The target was FabZ from Planctomycetota, a 3-hydroxyacyl-[acyl-carrier-protein] dehydratase of bacterial fatty acid synthesis. Its site combined a helix, a strand and neighbouring loops bearing several aromatic side chains.

Target sequence: MKSLTQEQIKEQIPHRDPFLWLDEVVEMNETSIHAKKLITDDLDVFRGHYPNFPILPGVLQCEAAFQAGAVLIAQILETGTGEVPVVTRLNNVQFRKMVRPGDTLDIEVELTEQLSNAFFLKGKVSVSGKVTVRLEFACSAANPSA

Starting minibinder, 77 residues: EKRYFEFGNFYFAIERFDDGEDYLYKVYYRRKDSEDLASFSMVMPKNELDFDDAVIEAELFIDYIDAKGIKFDKVDQ

Predicted complex (target, then binder):
């Protein structure tokens, strides 16, 4: 099991502020990752969603899971190939609870299967022990130029 | 209650169910050039958000997955 700071996450995935949805990896192994993100009230999205009632759009919780999955897959990929994980499919999405400023996301993603360069994952996002979203997604290792 | 919409290259429908203090929304969506239907669900508190907010959330979701080129498996029974 290992942990990553945000600087170490940036070494693994190309995402940057304001579109980096992971503050740290609390722990991960070969098949699972637990990351965190504090949702602050100064995020640009809250200017429009909703001006009087800030709610994190559900799809951004999915993005946090995608980025956690990408960090996990990055541990598996060979560095010299130029391949990066790209989300290719999304299924069975359930938004079970709203997320608001002040909430800390607990993002848990599990690699359930790998077939060649295709990776299949399940994700769960929670706030204070209560699930806010569940999803299933697939990634492929792909060369960015292809 | 079920309402139908179009957004960009997609059609979508939202069905609302009463779930106590919350509404449950089921969103069904497909590309205009495909018959592959996908879905997701979302729970919203009745006293804070209404159907128009569910439409906004569905549009944000659809726009985001379309922009990223994410595909989906069709809904099977």
């Amino acid at each position: 099991m290992k942990s990553l700071t945000q600087e170490q996450i940036k070494e693994q995935i190309p995402h940057r502020d304001p579109f980096l949805w992971l503050d740290e990896v609390v722990e991960m192994n070969e098949t699972s990752i637990h990351a965190k993100k504090l949702i602050t009230d100064d995020l640009d999205v809250f200017r429009g969603h909703y001006p009087n009632f800030p709610i994190l759009p559900g799809v951004l919780q999915c993005e946090a899971a995608f980025q956690a999955g990408a960090v996990l897959i990055a541990q598996i990929l060979e560095t010299g190939t130029g391949e990066v994980p790209v989300v290719t499919r999304l299924n069975n999405v359930q938004f079970r609870k709203m997320v608001r400023p002040g909430d800390t996301l607990d993002i848990e993603v599990e690699l359930t299967e790998q077939l060649s360069n295709a990776f299949f994952l399940k994700g769960k996002v929670s706030v204070s022990g209560k699930v806010t979203v569940r999803l299933e997604f697939a990634c492929s290792a792909a060369n960015p130029s292809a | 209650e079920k309402r139908y919409f179009e957004f960009g290259n997609f059609y979508f429908a939202i069905e609302r169910f009463d779930d106590g203090e919350d509404y449950l929304y089921k969103v069904y969506y497909r590309r205009k050039d495909s018959e592959d239907l996908a879905s997701f669900s979302m729970v919203m508190p009745k006293n804070e958000l209404d159907f128009d907010d569910a439409v906004i959330e569905a549009e944000l979701f659809i726009d985001y997955i379309d922009a990223k080129g994410i595909k989906f498996d069709k809904v099977d029974q």

Binder residues 40 to 43, in the fourth strand, ran alongside target Val93 to Arg96, joined by backbone hydrogen bonds. The binder helix lay across target Tyr50, Val59 and Glu63, and the following loop met target Val87 to Asn91. All structures and outcomes were computed from predicted interfaces, not measured. Each variant was made from the best design so far, called the parent sequence.

## Variant 1

With Asp18Pro/Phe72Met, the binder was predicted to bind more readily. In the loop after the binder helix, Phe72 had only grazed target Arg89, Leu90 and Asn91, whereas methionine settled against Leu90, perhaps because a flexible chain fitted better than a ring. Binder Ile65 also gained contact with target Val59. Position 18 had no lasting target contact, though its contribution could not be excluded. Both substitutions were carried forward.

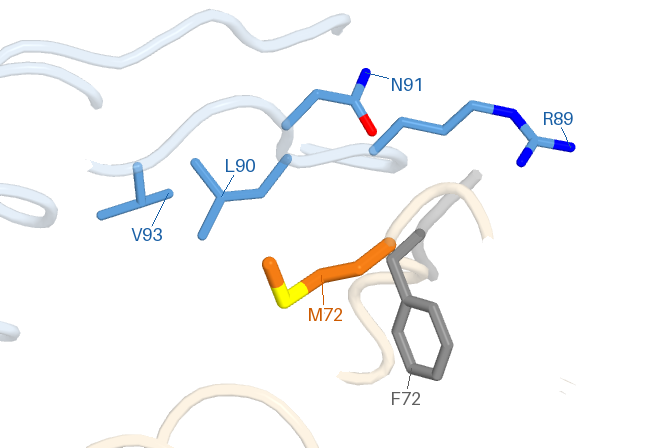
Phe72Met near target Arg89, Leu90, Asn91 and Val93, with the old side chain gray, the new one orange and target residues blue. Dashes in these pictures mark polar contacts in a single prediction; the text counts only contacts that most of the models share.

## Variant 2

Applying Ile56Val/Glu59Lys/Ile65Val was expected to weaken binding. All three lay in the binder helix. Shortening Ile65 removed its contact with target Val59 and left it only brushing Leu90. Binder Val56 still met target Tyr50, and position 59 stayed off the interface. Thinner hydrophobic packing may have mattered in this combination, but no substitution was isolated. The parent sequence was kept.

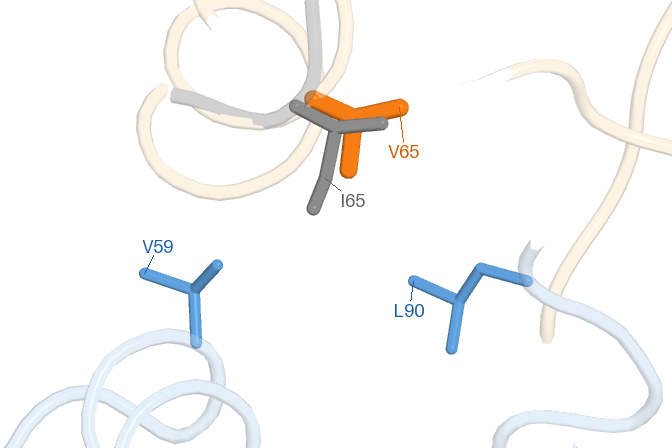
Ile65Val beside target Val59 and Leu90.

## Variant 3

With Asp53Ser/Glu57Ile/Phe61Asp, predicted binding ranked far below that of the parent sequence. Binder Asp53 and Glu57 had hydrogen-bonded to target Tyr50 and His49 respectively, while Phe61 had nestled among target Val59, Leu90, Val93 and Phe95. The variant could not be placed reliably, so its contacts were unknown. Introducing a charge at that hydrophobic patch and removing the glutamate's hydrogen bonds were both plausible costs.

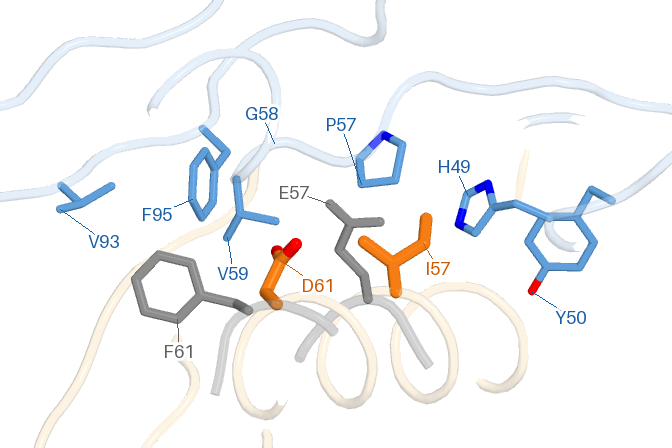
Phe61Asp and Glu57Ile with target His49, Tyr50, Val59, Val93 and Phe95.

## Variant 4

Against the parent sequence, the modelled hold of Tyr11Leu/Asp19Glu/Ser39Gly/Ile56Val was neither firmer nor looser. The three strand positions made no persistent target contact before or after. In the binder helix, valine preserved the packing on target Tyr50, suggesting that isoleucine's extra carbon was dispensable. The variant was not adopted.

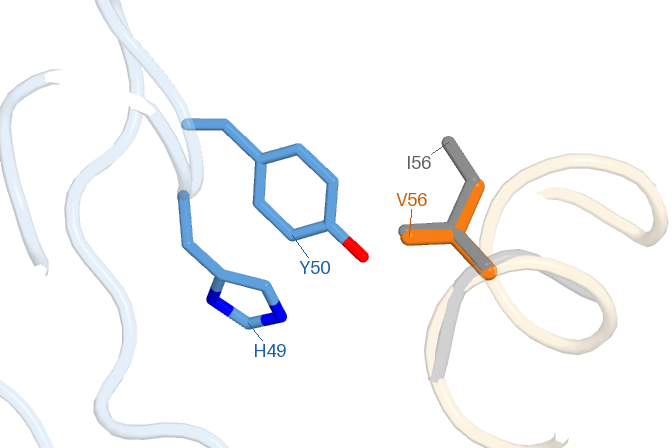
Ile56Val beside target His49 and Tyr50.

## Variant 5

Carrying Phe40Val/Ser41Phe/Glu57Ser/Ile70Leu, the binder was predicted to bind much less readily. Binder Ser57 hydrogen-bonded to target His49 and Tyr50 but, unlike the longer glutamate, did not reach Pro57 or the Gly58 backbone. Binder Phe41 lay against target Gln94 and Arg96 but lost the backbone bond to Val93, while Val40 kept its partners. Binder Leu70 exchanged target Arg89 for Thr88. The cost may have been spread across strand, helix and loop.

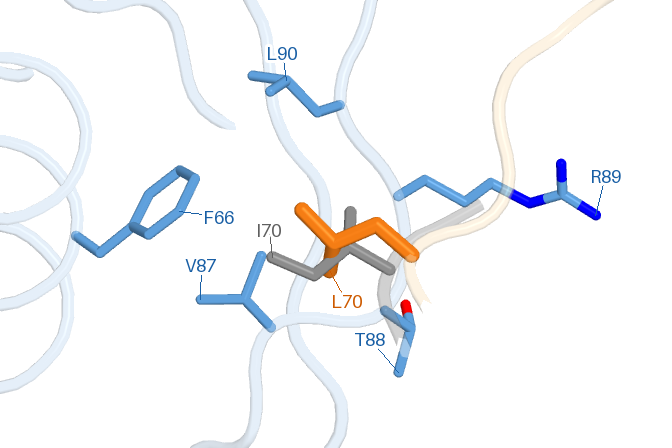
Ile70Leu among target Phe66, Val87, Thr88, Arg89 and Leu90.

## Variant 6

When Ile56Val/Asp76Lys was applied, computed binding was essentially unchanged. Valine again rested on target Tyr50. The charge reversal near the binder's C-terminus had no regular target partner, which probably explained its tolerance. The parent sequence stayed.

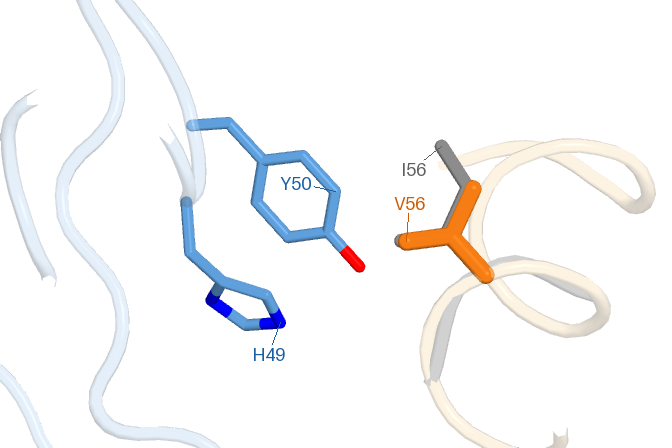
Ile56Val with target His49 and Tyr50.

## Variant 7

Ile56Leu/Glu57Arg ranked below the parent sequence in predicted binding. Binder Arg57 lost the glutamate's hydrogen bonds to target His49 and Gly58 and only skimmed Tyr50, Ile55 and Met98. Arginine is a long hydrogen-bond donor, so it probably could not stand in for an accepting carboxylate. Binder Leu56, branched differently from isoleucine, scarcely reached target Tyr50.

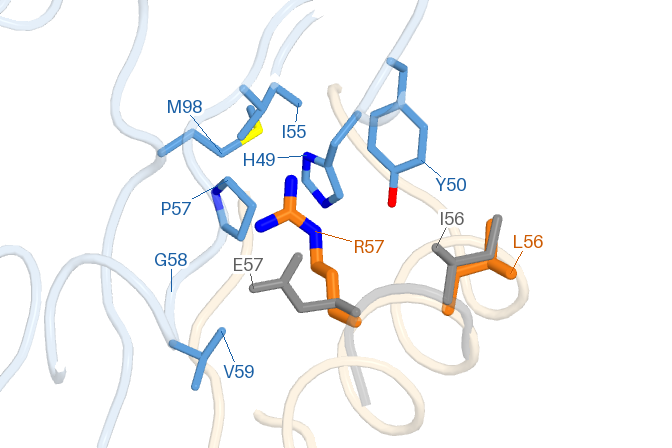
Glu57Arg and Ile56Leu near target His49, Tyr50, Ile55, Gly58 and Met98.

## Variant 8

The modelled hold of Ile56Phe/Phe61Trp/Met72Phe/Asp73Leu was far looser than that of the parent sequence. The larger helix residues added contacts, Phe56 with target His49 and Trp61 with target Cys62, but binder Asp53 left target Tyr50 and Glu57 lost its bond to target Gly58, possibly through crowding. In the binder loop, Leu73 gave up the salt bridge to target Arg89 and the hydrogen bonds to Asn91, and Phe72 again made only glancing contact.

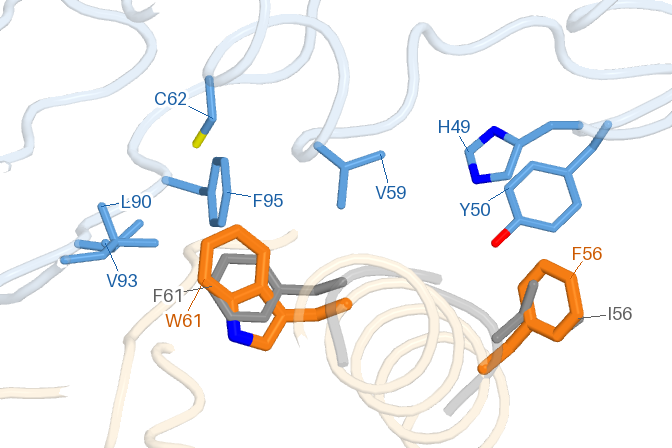
Phe61Trp and Ile56Phe with target His49, Tyr50, Cys62, Leu90 and Phe95.

## Variant 9

With Glu59Lys/Tyr64Phe, the binder was predicted to bind about as before. Without its hydroxyl, the binder's ring at 64 lost a hydrogen bond to target Glu63 and traded Phe19 and Leu60 for Cys62 and Phe66. The new packing may have offset the lost bond. Binder Lys59 found no stable partner, and the variant was set aside.

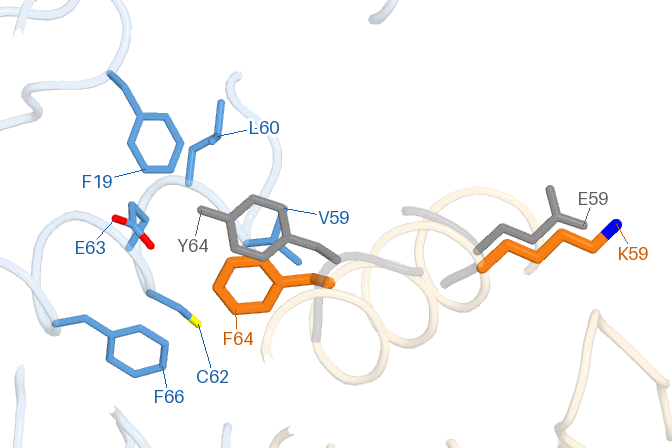
Tyr64Phe and Glu59Lys with target Phe19, Val59, Leu60, Cys62, Glu63 and Phe66.

## Variant 10

Applying Met42Leu/Val43Lys/Phe61Trp was expected to weaken binding greatly. The two binder strand positions kept their contacts with target Phe95 and Arg96. Tryptophan again reached target Cys62, but binder Ser41 lost its backbone bond to target Val93, and binder Leu60 left target His49. Both tryptophan variants had fared badly, suggesting an oversized ring, although neither tested it alone.

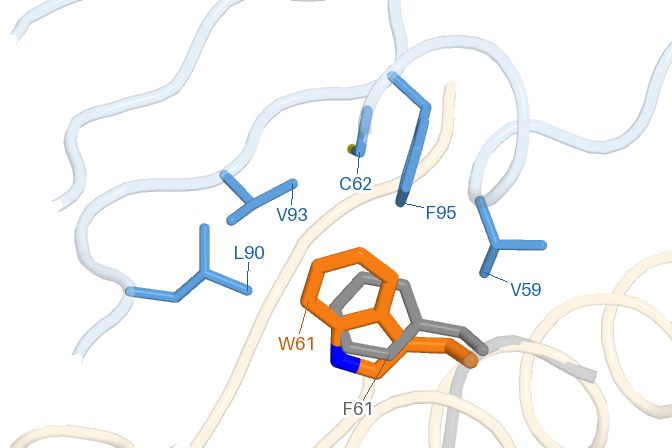
Phe61Trp among target Val59, Cys62, Leu90, Val93 and Phe95.

## Variant 11

With Gly69Leu/Lys71Asp/Met72Tyr, predicted binding fell below that of the parent sequence. Binder Leu69 added packing on target Val87, Thr88 and Arg89, but Asp71 lost the backbone bonds that lysine had made with target Thr88 and Leu90. Binder residue 72 moved from target Leu90 to Thr88 and Ser140. The new side-chain contacts apparently did not repay the loop's lost backbone pairing.

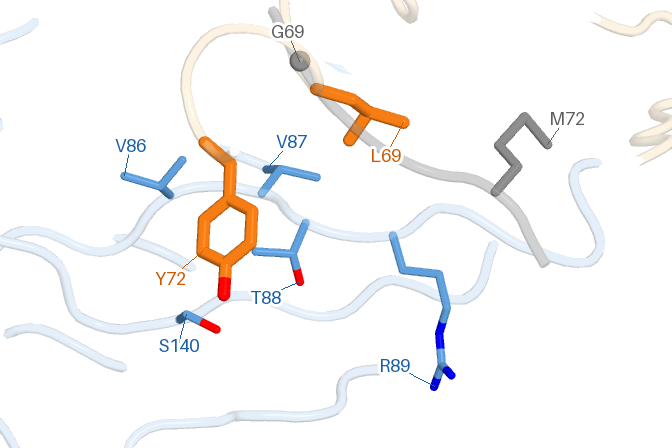
Met72Tyr and Gly69Leu near target Val87, Thr88, Arg89 and Ser140, with the old binder laid onto the new pose.

## Variant 12

Judged against the parent sequence, Ala38Val/Asp50Asn/Ile56Val/Tyr64Phe had a firmer modelled hold. Binder Phe64 packed against target Val59, Glu63 and Phe66 without tyrosine's hydrogen bond, and Val56 stayed on target Tyr50. Both substitutions had appeared in neutral variants, and binder positions 38 and 50 made no lasting target contact, so the contacts did not explain the gain. All four were carried forward.

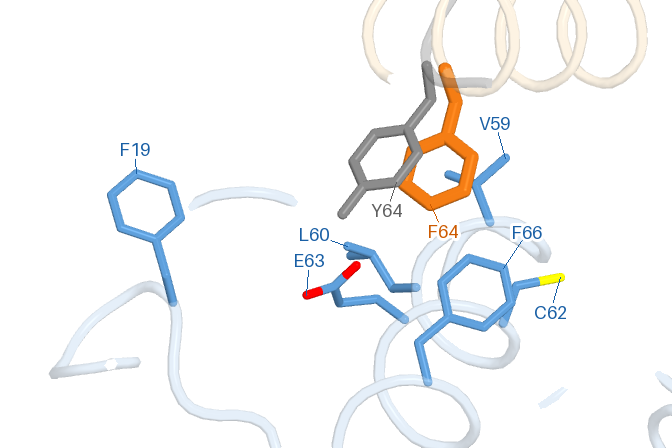
Tyr64Phe with target Phe19, Val59, Glu63 and Phe66.

## Variant 13

Carrying Phe40Ile/Pro45Ile/Leu49Val/Asp73Thr, the binder was predicted to bind far less readily. Binder Thr73 kept hydrogen bonds to target Asn91 but, being neutral, lost the salt bridge to Arg89. The shorter binder Val49 no longer reached target Phe53, Ile40 switched from target Phe95 to Val93, and Ile45 lost proline's faint touch on target Met98. Lost charge pairing and reduced aromatic packing could both have contributed.

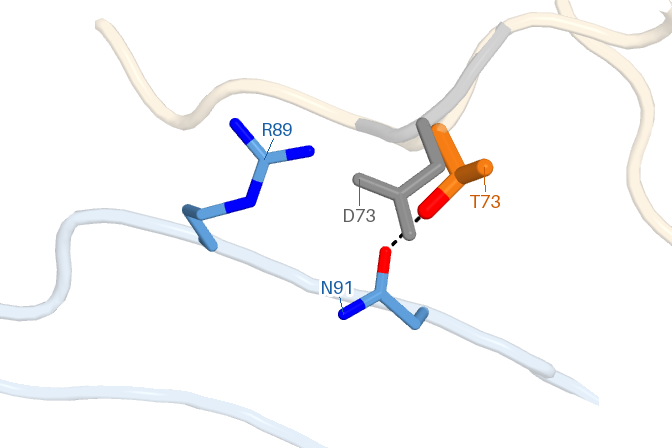
Asp73Thr beside target Arg89 and Asn91.

## Variant 14

When Ser41Val/Leu49Phe/Ile70Phe was applied, computed binding weakened. Binder Val41 kept its backbone bonds and Phe49 kept its partners, but Phe70 lost contact with target Arg89. Elsewhere, binder Glu48, Asp53 and Ile65 lost interactions with target Phe53, Tyr50 and Leu90 respectively. The bulkier loop residues may have displaced their neighbours.

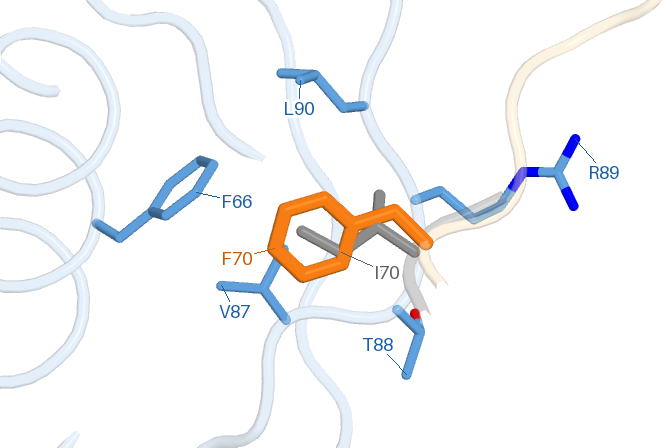
Ile70Phe among target Phe66, Val87, Arg89 and Leu90.

## Variant 15

Ser41Trp/Phe64Lys/Ile70Val/Asp73Glu ranked below the parent sequence in predicted binding. Binder Lys64 retained only target Val59, and neither it nor Val70 covered target Phe66. Binder Glu73 kept a backbone bond to target Asn91 but lost the Arg89 salt bridge, suggesting that length mattered as well as charge. Added packing by binder Trp41 on target Gln94 and Arg96 evidently did not compensate.

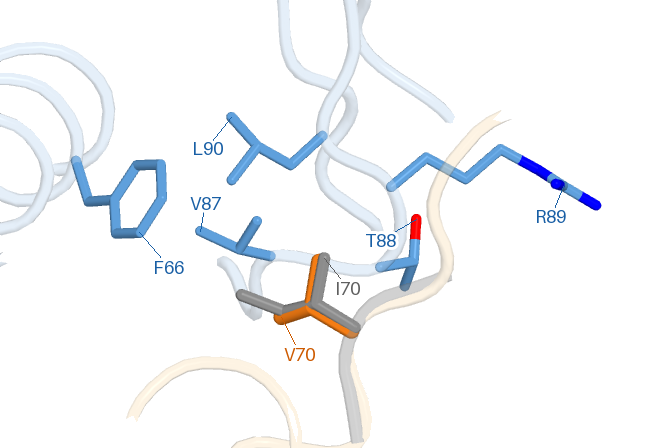
Ile70Val among target Phe66, Val87, Arg89 and Leu90.

## Variant 16

The modelled hold of Phe5Tyr/Ser39Gly/Ile65Val was firmer than that of the parent sequence. Binder strand positions 5 and 39 had no persistent target contact, and Val65 only grazed target Leu90, where isoleucine had packed. These contacts offered no explanation, though the result showed that Ile65Val, also present in variant 2, was tolerable in some combinations. All three substitutions were kept.

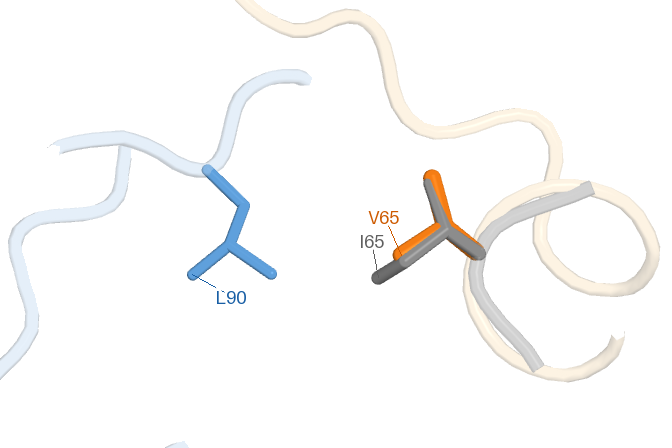
Ile65Val beside target Leu90.

## The resulting design

Variant 16 was the best overall, with a confidently modelled interface and predicted binding far better than at the start. It combined Asp18Pro/Phe72Met, Ala38Val/Asp50Asn/Ile56Val/Tyr64Phe and Phe5Tyr/Ser39Gly/Ile65Val.

Final sequence: EKRYYEFGNFYFAIERFPDGEDYLYKVYYRRKDSEDLVGFSMVMPKNELNFDDAVVEAELFIDFVDAKGIKMDKVDQ

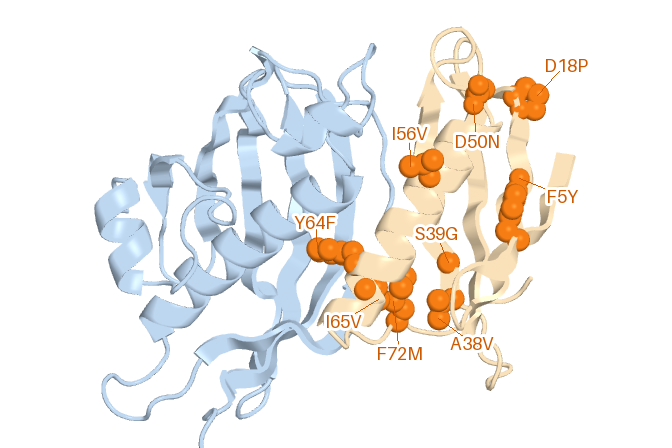
The final complex, with the target pale blue, the binder pale orange and side chains that differ from the start as orange spheres.

## What the predictions favored

Because substitutions came in groups, preferences at single positions remained inferences. The predictions favored backbone pairing from binder Ser41 and Val43 to target Val93 and Phe95, and from binder Lys71 to target Thr88 and Leu90.

Around this pairing they favored fitted hydrophobic binder side chains: Phe40 and Phe61 against target Val93 and Phe95, an aromatic ring at 64 over the target helix, Ile70 against target Phe66, and flexible Met72 on target Leu90. Binder Leu49 suited target Phe53, and either valine or isoleucine at 56 suited target Tyr50. The favored polar anchors were binder Glu57, reaching target His49 and Gly58, and binder Asp73, engaging target Arg89 and Asn91. Salt bridges from binder Glu48 and Lys68 to target Arg100 and Glu63 were present but never tested.

The predictions disfavored combinations that replaced either acidic anchor, put charge or tryptophan at binder position 61 or lysine at 64, replaced Ser41 and Ile70, or broke the backbone pairing. Extra contacts from larger side chains repeatedly failed to make up for interactions lost elsewhere.